# Variants of a minibinder against a CHRD domain-containing protein

The target is a CHRD domain-containing protein from Cytophagales.

Target sequence: MFNLTINLMKTMNTFSKLAFGLLVSLSFVVGSCSSDDDDDQPSNIVQFQDADITGEEETPPNNSDAMGTFTGSYDRDTKILTYTITHMGITPTNMHFHKGEPGVPGGVVLPIGSSPWTSPINGKTPALNADQEADLLAGRWYVNIHSADFPQGELRGQVVQE

Starting binder sequence: SEEREELIEYLREFFDEKLEEVRDRLDPYAYSEAEQAAKNAIDAVENGNPEAFEMMFDFFRDIFVKGYGIPEEEFDEFKERFDEVMG

Modelled complex:
């Protein structure tokens, strides 16, 4: 099994150090050109509704007294979602963004934070791919907070554009 | 690039092997999450996105290491190779 692995690794030196060859693409236009006129410019920043993260939104709904909140904004140029998540009354064992319509469970998109998930959690995604962006902008992402009592998720909050 | 394509093929084989190791011990949700993480990690290599790769590879690894007791060392080689190809 690892024989194949080792053979492939022997070719790695040839790389893409060349990824730095891509650095010479710095020969782009250095336009200083932004003006920041909020009334007039197309917005590259998408705002999301402040969302409650609750047991009522789970699949299936539960009666947890815990809650959380999501706030966030997405930059369509960098493809980065920047967000803040709070929670109270829960001891998280995991936290993710998932893809799914309201009321529908779905697969993980990206993890959020790491143990111990101390509130508040301030985070940024990596740059999203096209499918992730399309889902995010269409309201198909949700935050899911897991706990020992609810390993498949205790609280859910949908991420929806304003 | 040829190196990126070779890394992708190698990753697919590695991820398939790990997923098969746990198929009979399924927690369906964890298995589904690992599958999606593997797809997202490969996509990150295709798009030249090292931050996304690291995040999804670490998420995949943690499912196996923390959930099924697989030695973390089995995953170290691929992170090094990714850094050499993409870094």
């Amino acid at each position: 099994m690892f024989n194949l692995t080792i053979n492939l690794m022997k070719t790695m030196n040839t790389f893409s150090k060349l990824a730095f060859g891509l650095l010479v693409s710095l020969s782009f236009v250095v336009g200083s050109c932004s003006s920041d006129d909020d009334d007039d410019q197309p917005s590259n920043i998408v705002q999301f509704q402040d969302a409650d993260i609750t047991g009522e939104e789970e699949t299936p709904p539960n009666n947890s007294d815990a809650m959380g909140t999501f706030t966030g904004s997405y930059d369509r140029d960098t493809k980065i979602l920047t967000y803040t998540i709070t929670h109270m009354g829960i001891t998280p064992t995991n936290m993710h963004f998932h893809k799914g319509e309201p009321g529908v469970p779905g697969g993980v998109v990206l993890p959020i934070g790491s143990s111990p998930w101390t509130s508040p959690i301030n985070g940024k995604t990596p740059a999203l791919n096209a499918d992730q962006e399309a889902d995010l902008l269409a309201g198909r992402w949700y935050v899911n907070i897991h706990s020992a009592d609810f390993p498949q998720g205790e609280l859910r909050g949908q991420v929806v554009q304003e | 690039s040829e190196e990126r394509e070779e890394l992708i093929e190698y990753l697919r084989e590695f991820f398939d092997e790990k997923l098969e190791e746990v198929r009979d011990r399924l927690d369906p949700y964890a298995y589904s999450e690992a599958e999606q993480a593997a797809k997202n990690a490969i996509d990150a290599v295709e798009n030249g996105n090292p931050e996304a790769f690291e995040m999804m590879f670490d998420f995949f690894r943690d499912i196996f290491v923390k959930g099924y007791g697989i030695p973390e060392e089995e995953f170290d080689e691929f992170k090094e190779r990714f850094d050499e190809v993409m870094g």

All structures and binding effects described here are computed predictions, not measurements.

## Y to I at position 29, E to L at position 51

In the starting design, the first incumbent, binder Y29 rests against target Q152 and binder E51 against target P126. As a result of these mutations, much predicted affinity is lost. No reliable complex emerges, and either substitution could be responsible.

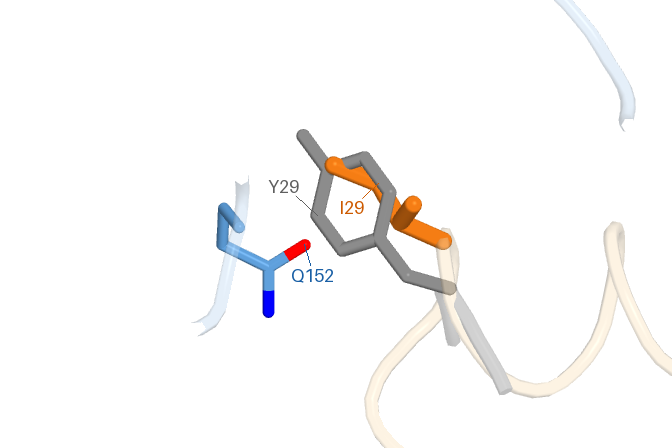
Y to I at position 29 near target Q152, with the old side chain gray, the new one orange and the target residue blue. Here and below, any dashes link polar atoms that lie close in one sampled model; the description keeps to bonds found in a majority of the models.

## E to F at position 51, F to N at position 59

On binder helix 3, E51 touches target P126, while F59 lies against target H96, V108 and P111. This variant gives a large predicted affinity loss. Its placement is uncertain, but a small, polar asparagine plausibly cannot cover the surface that the phenyl ring does.

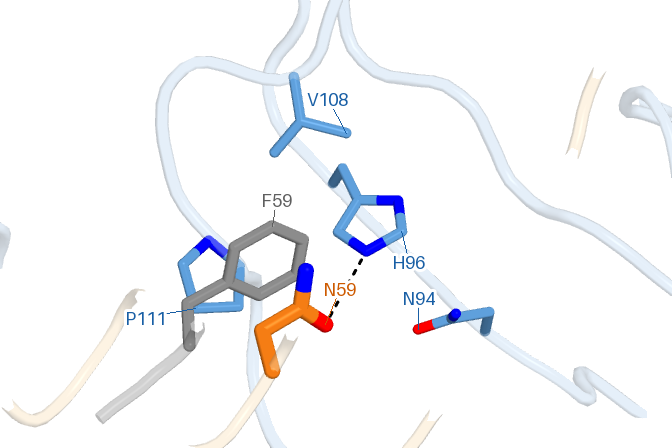
F to N at position 59, with target N94, H96, V108 and P111.

## A to R at position 30, Q to D at position 36

On binder helix 2, A30 has no stable target contact and Q36 leans on target V108. When evaluated, the pair greatly helps modelled binding, and the variant becomes the incumbent.

The binder shifts: its D36 meets target G107 and V108 and hydrogen-bonds to the V108 backbone, while its E33 reaches target H96. A short carboxylate may suit this loop backbone, although binder R30, despite lacking a steady contact, could also contribute.

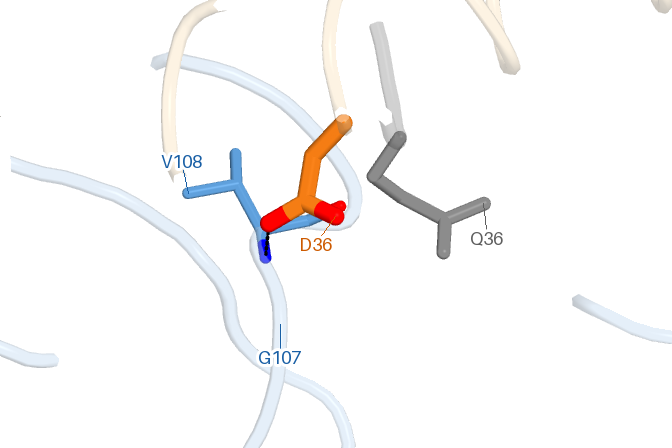
Q to D at position 36, with target G107 and V108.

## E to R at position 33, M to I at position 55

Binder E33 now contacts target H96, and binder M55 covers target P111 and P126. Checked in silico, the pair looks like a major downgrade. No dependable pose results. Arginine may fit poorly beside the histidine, or branched isoleucine may follow the prolines less well than flexible methionine.

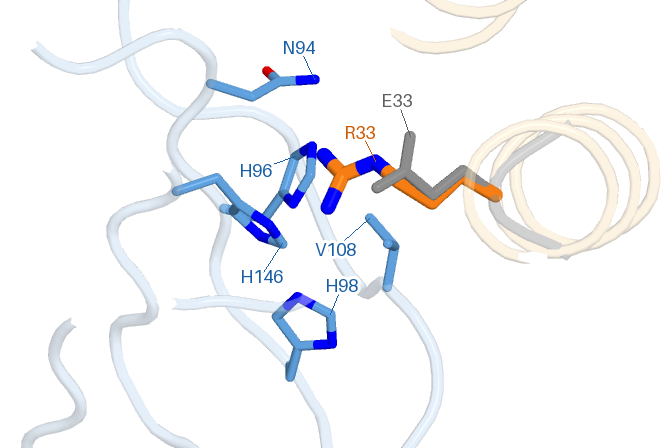
E to R at position 33, overlaid on the earlier pose, with target H96, V108 and their neighbours.

## F to L at position 64, F to A at position 78

Neither binder phenylalanine, on helices 3 and 4 respectively, consistently touches the target. The verdict on these mutations is improved predicted binding, and both are carried forward. The new residues also stay off the interface, while binder E33 gains contact with target V108. Altered helix packing is possible, but the contacts offer no clear explanation.

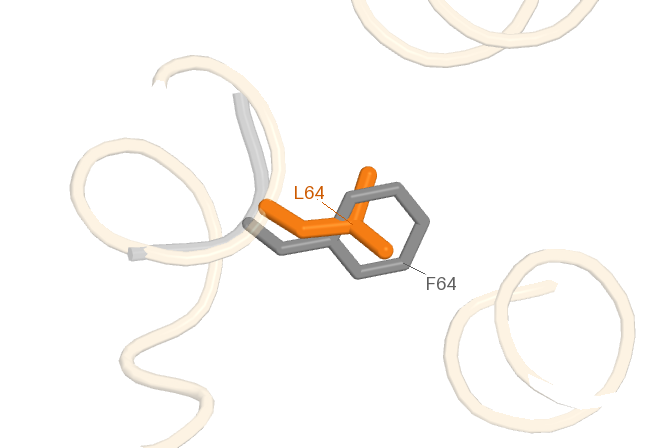
F to L at position 64, with no target residue close enough to draw.

## N to D at position 49, F to W at position 59

Binder loop residue N49 hydrogen-bonds to the backbone of target A127, and binder F59 sits on target H96, V108 and P111. With these mutations, computed affinity falls sharply. The binder cannot be placed with confidence. Aspartate lacks the amide's hydrogen-bond donor and tryptophan may be too bulky, so either could be at fault.

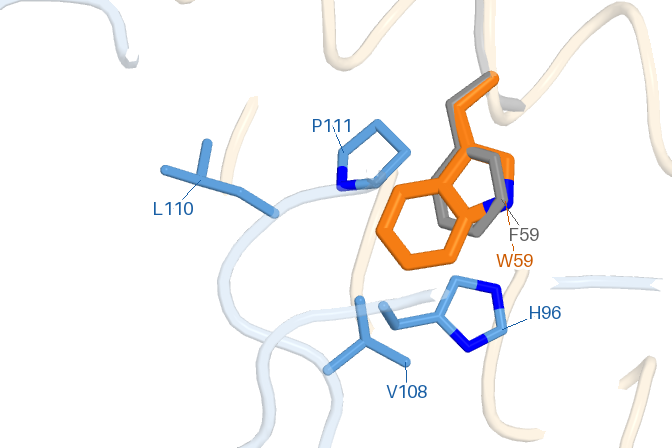
F to W at position 59, overlaid on the earlier pose, with target H96, V108, L110 and P111.

## M to Y at position 55, F to Y at position 59

Binder M55 and F59 share target P111, with the former also touching target P126 and the latter H96 and V108. The double tyrosine variant shows a large predicted affinity loss.

Binder Y55 contacts target L110, P111 and P126 and hydrogen-bonds to the P111 backbone. Binder Y59 keeps target P111 and, like binder E33, bonds to target H96. However, binder D36 and N40 lose their bonds to the target V108 backbone, and D36 leaves target G107. The new bonds apparently fail to compensate for loosening helix 2.

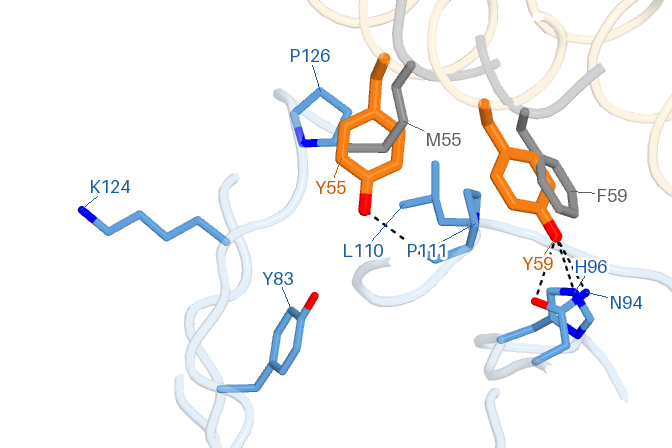
M to Y at position 55 and F to Y at position 59, with target residues including H96, L110, P111 and P126.

## E to R at position 33, A to G at position 52

Binder E33 touches target H96 and V108, and binder A52 meets target P126. On evaluation, the pair severely hurts predicted binding. No convincing complex forms. Arginine again accompanies a loss, but glycine also removes a contacting methyl group and may destabilize helix 3.

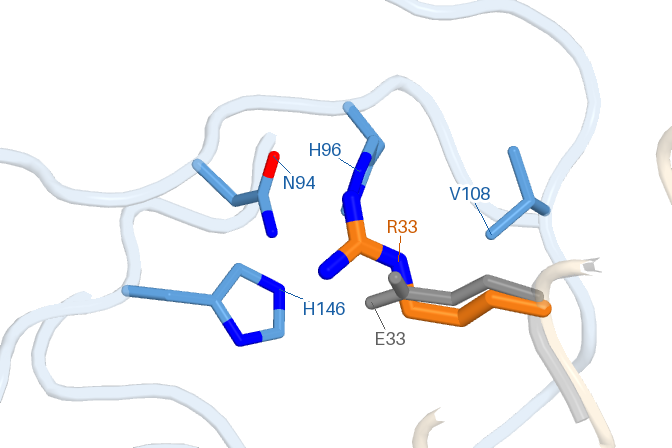
E to R at position 33, overlaid on the earlier pose, with target N94, H96, V108 and H146.

## A to S at position 52, M to R at position 56

Binder A52 abuts target P126, and binder M56 lies over target L110 and P111. In silico, this variant looks like a steep downgrade. Its binding mode is unresolved. Both mutations bring polar groups to a nonpolar patch, where shedding water is probably costly.

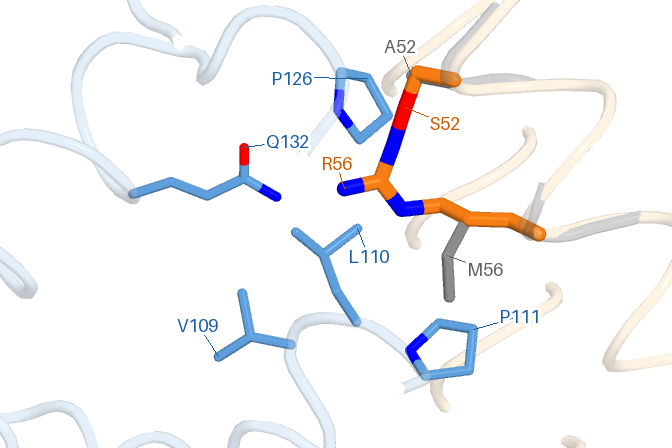
A to S at position 52 and M to R at position 56, overlaid on the earlier pose near target L110, P111 and P126.

## N to F at position 49, E to Y at position 51

Binder N49 bonds to the target A127 backbone, next to where binder E51 meets target P126. The verdict on the two aromatics is greatly reduced predicted binding. No trustworthy pose is found. Phenylalanine's side chain cannot make that bond, and either ring may crowd the target loop.

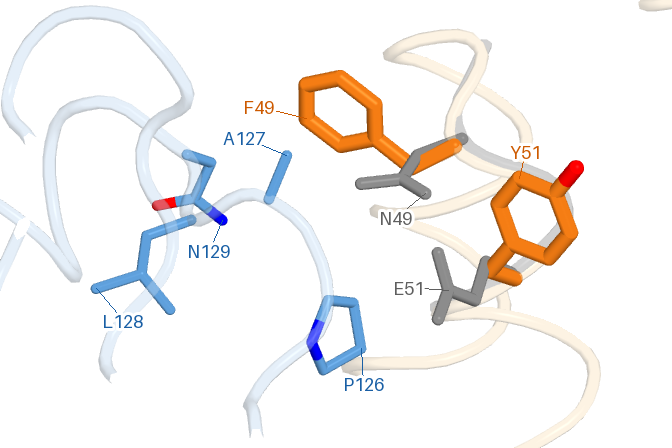
N to F at position 49 and E to Y at position 51, overlaid on the earlier pose, with target P126 through N129.

## D to P at position 27, N to D at position 47

Binder loop residue D27 makes no lasting target contact, and N47 on helix 2 only grazes target N129. As a result of these mutations, predicted affinity is gained, and the variant becomes the incumbent.

Binder D47 now hydrogen-bonds to target N129, while binder E33 loses contact with target H96. The carboxylate may be the better acceptor, and proline may stiffen the binder loop, but their effects cannot be separated.

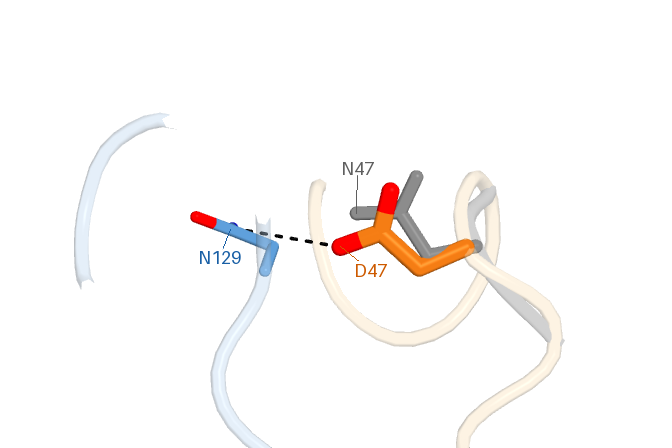
N to D at position 47, with target N129.

## Y to K at position 29, N to H at position 40

Binder Y29 rests on target P151 and Q152, and binder N40 bonds to the backbone of target V108 and V109. This variant yields a large loss of computed affinity.

Binder K29 retains only target Q152. Binder H40 still bonds to target V108 but merely touches V109, and binder D47 loses its bond to target N129. Weaker anchoring along helix 2 is the likely cause.

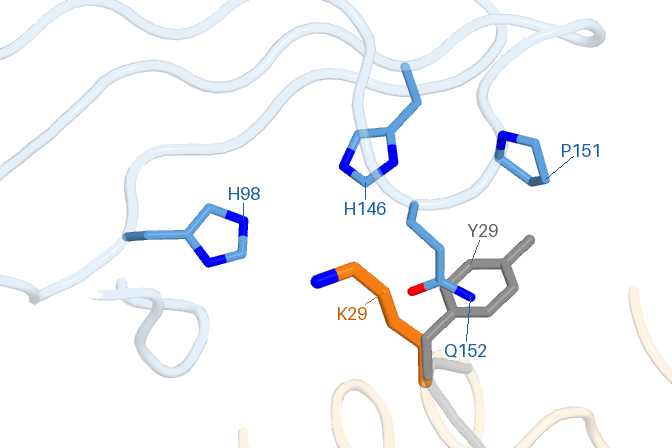
Y to K at position 29, with target H98, H146, P151 and Q152.

## N to V at position 49, M to W at position 56

Binder N49 holds the target A127 backbone, and binder M56 contacts target L110 and P111. Evaluated together, the mutations badly hurt modelled binding. The complex is too uncertain to interpret. Valine forfeits side-chain hydrogen bonding, and a rigid indole may not fit where methionine does.

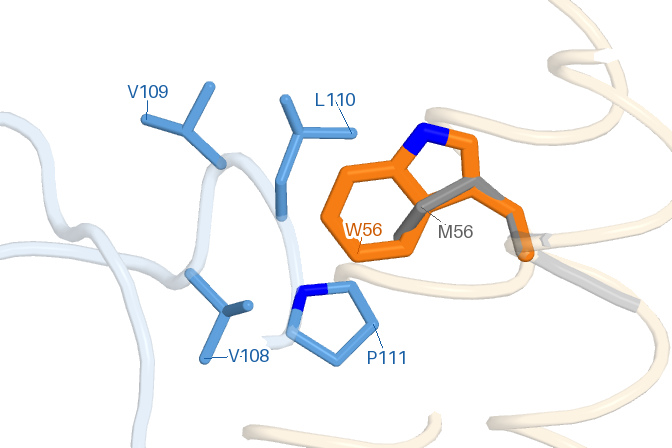
M to W at position 56, overlaid on the earlier pose, with target V108 through P111.

## E to M at position 33, M to Q at position 55

Binder E33 touches target V108, and binder M55 spans target P111 and P126. Checked computationally, the pair looks like a substantial downgrade. Binder M33 keeps target V108, but binder Q55 retains only target P126, suggesting that a polar amide bridges the prolines poorly. Position 33 may share the blame.

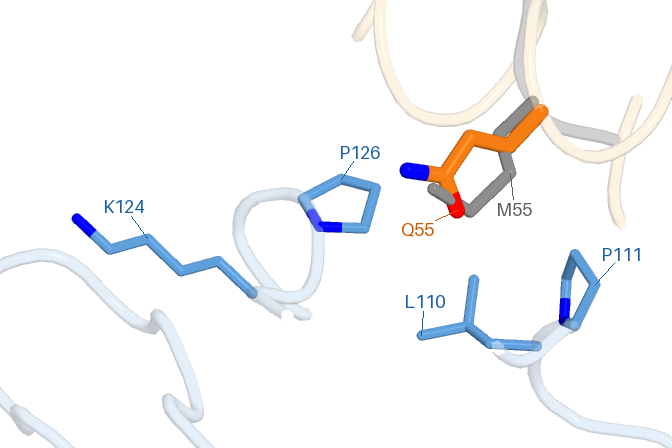
M to Q at position 55, with target L110, P111, K124 and P126.

## S to D at position 1, R to Q at position 30

Binder S1 has no persistent target contact, and binder R30 just brushes target N94. The verdict is essentially unchanged predicted binding, so the incumbent stays. Neither new residue engages the target steadily, which suggests that arginine is dispensable at position 30.

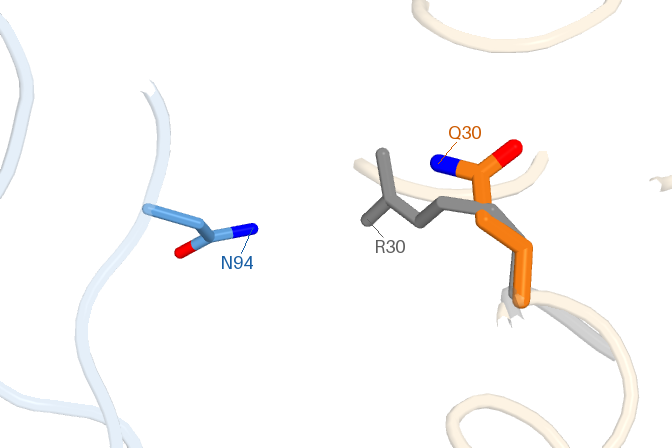
R to Q at position 30, with target N94.

## The final design and what the predictions favor

The best design overall is: SEEREELIEYLREFFDEKLEEVRDRLPPYRYSEAEDAAKNAIDAVEDGNPEAFEMMFDFFRDILVKGYGIPEEEFDEAKERFDEVMG

It carries R30 and D36, L64 and A78, and P27 and D47. Its interface is confidently modelled, and its predicted binding is far better than that of the start.

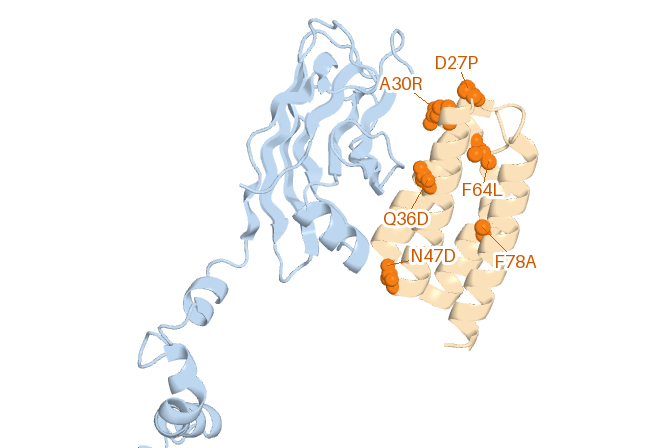
The final complex, with the target pale blue, the binder pale orange and side chains that differ from the start as orange spheres.

The predictions favor a nonpolar face on binder helix 3: a small A52, flexible M55 and M56, and a plain phenyl ring at F59, together covering target H96, V108, L110, P111 and P126. They also favor short polar side chains, with binder D36 and N40 bonding to the target backbone around V108 and V109, binder D47 to target N129, and binder N49 to the target A127 backbone. Binder Y29 adds an aromatic contact with target P151 and Q152, while binder glutamates 33 and 51 lie against target V108 and P126 respectively.

Because the mutations come in pairs, individual preferences remain inferences. With that caution, the predictions disfavor polar or bulkier residues on the nonpolar face, hydrophobic residues at binder positions 49 and 51, arginine at 33, loss of the ring at 29, and new contacts made at the expense of helix 2's hydrogen bonds to the target backbone.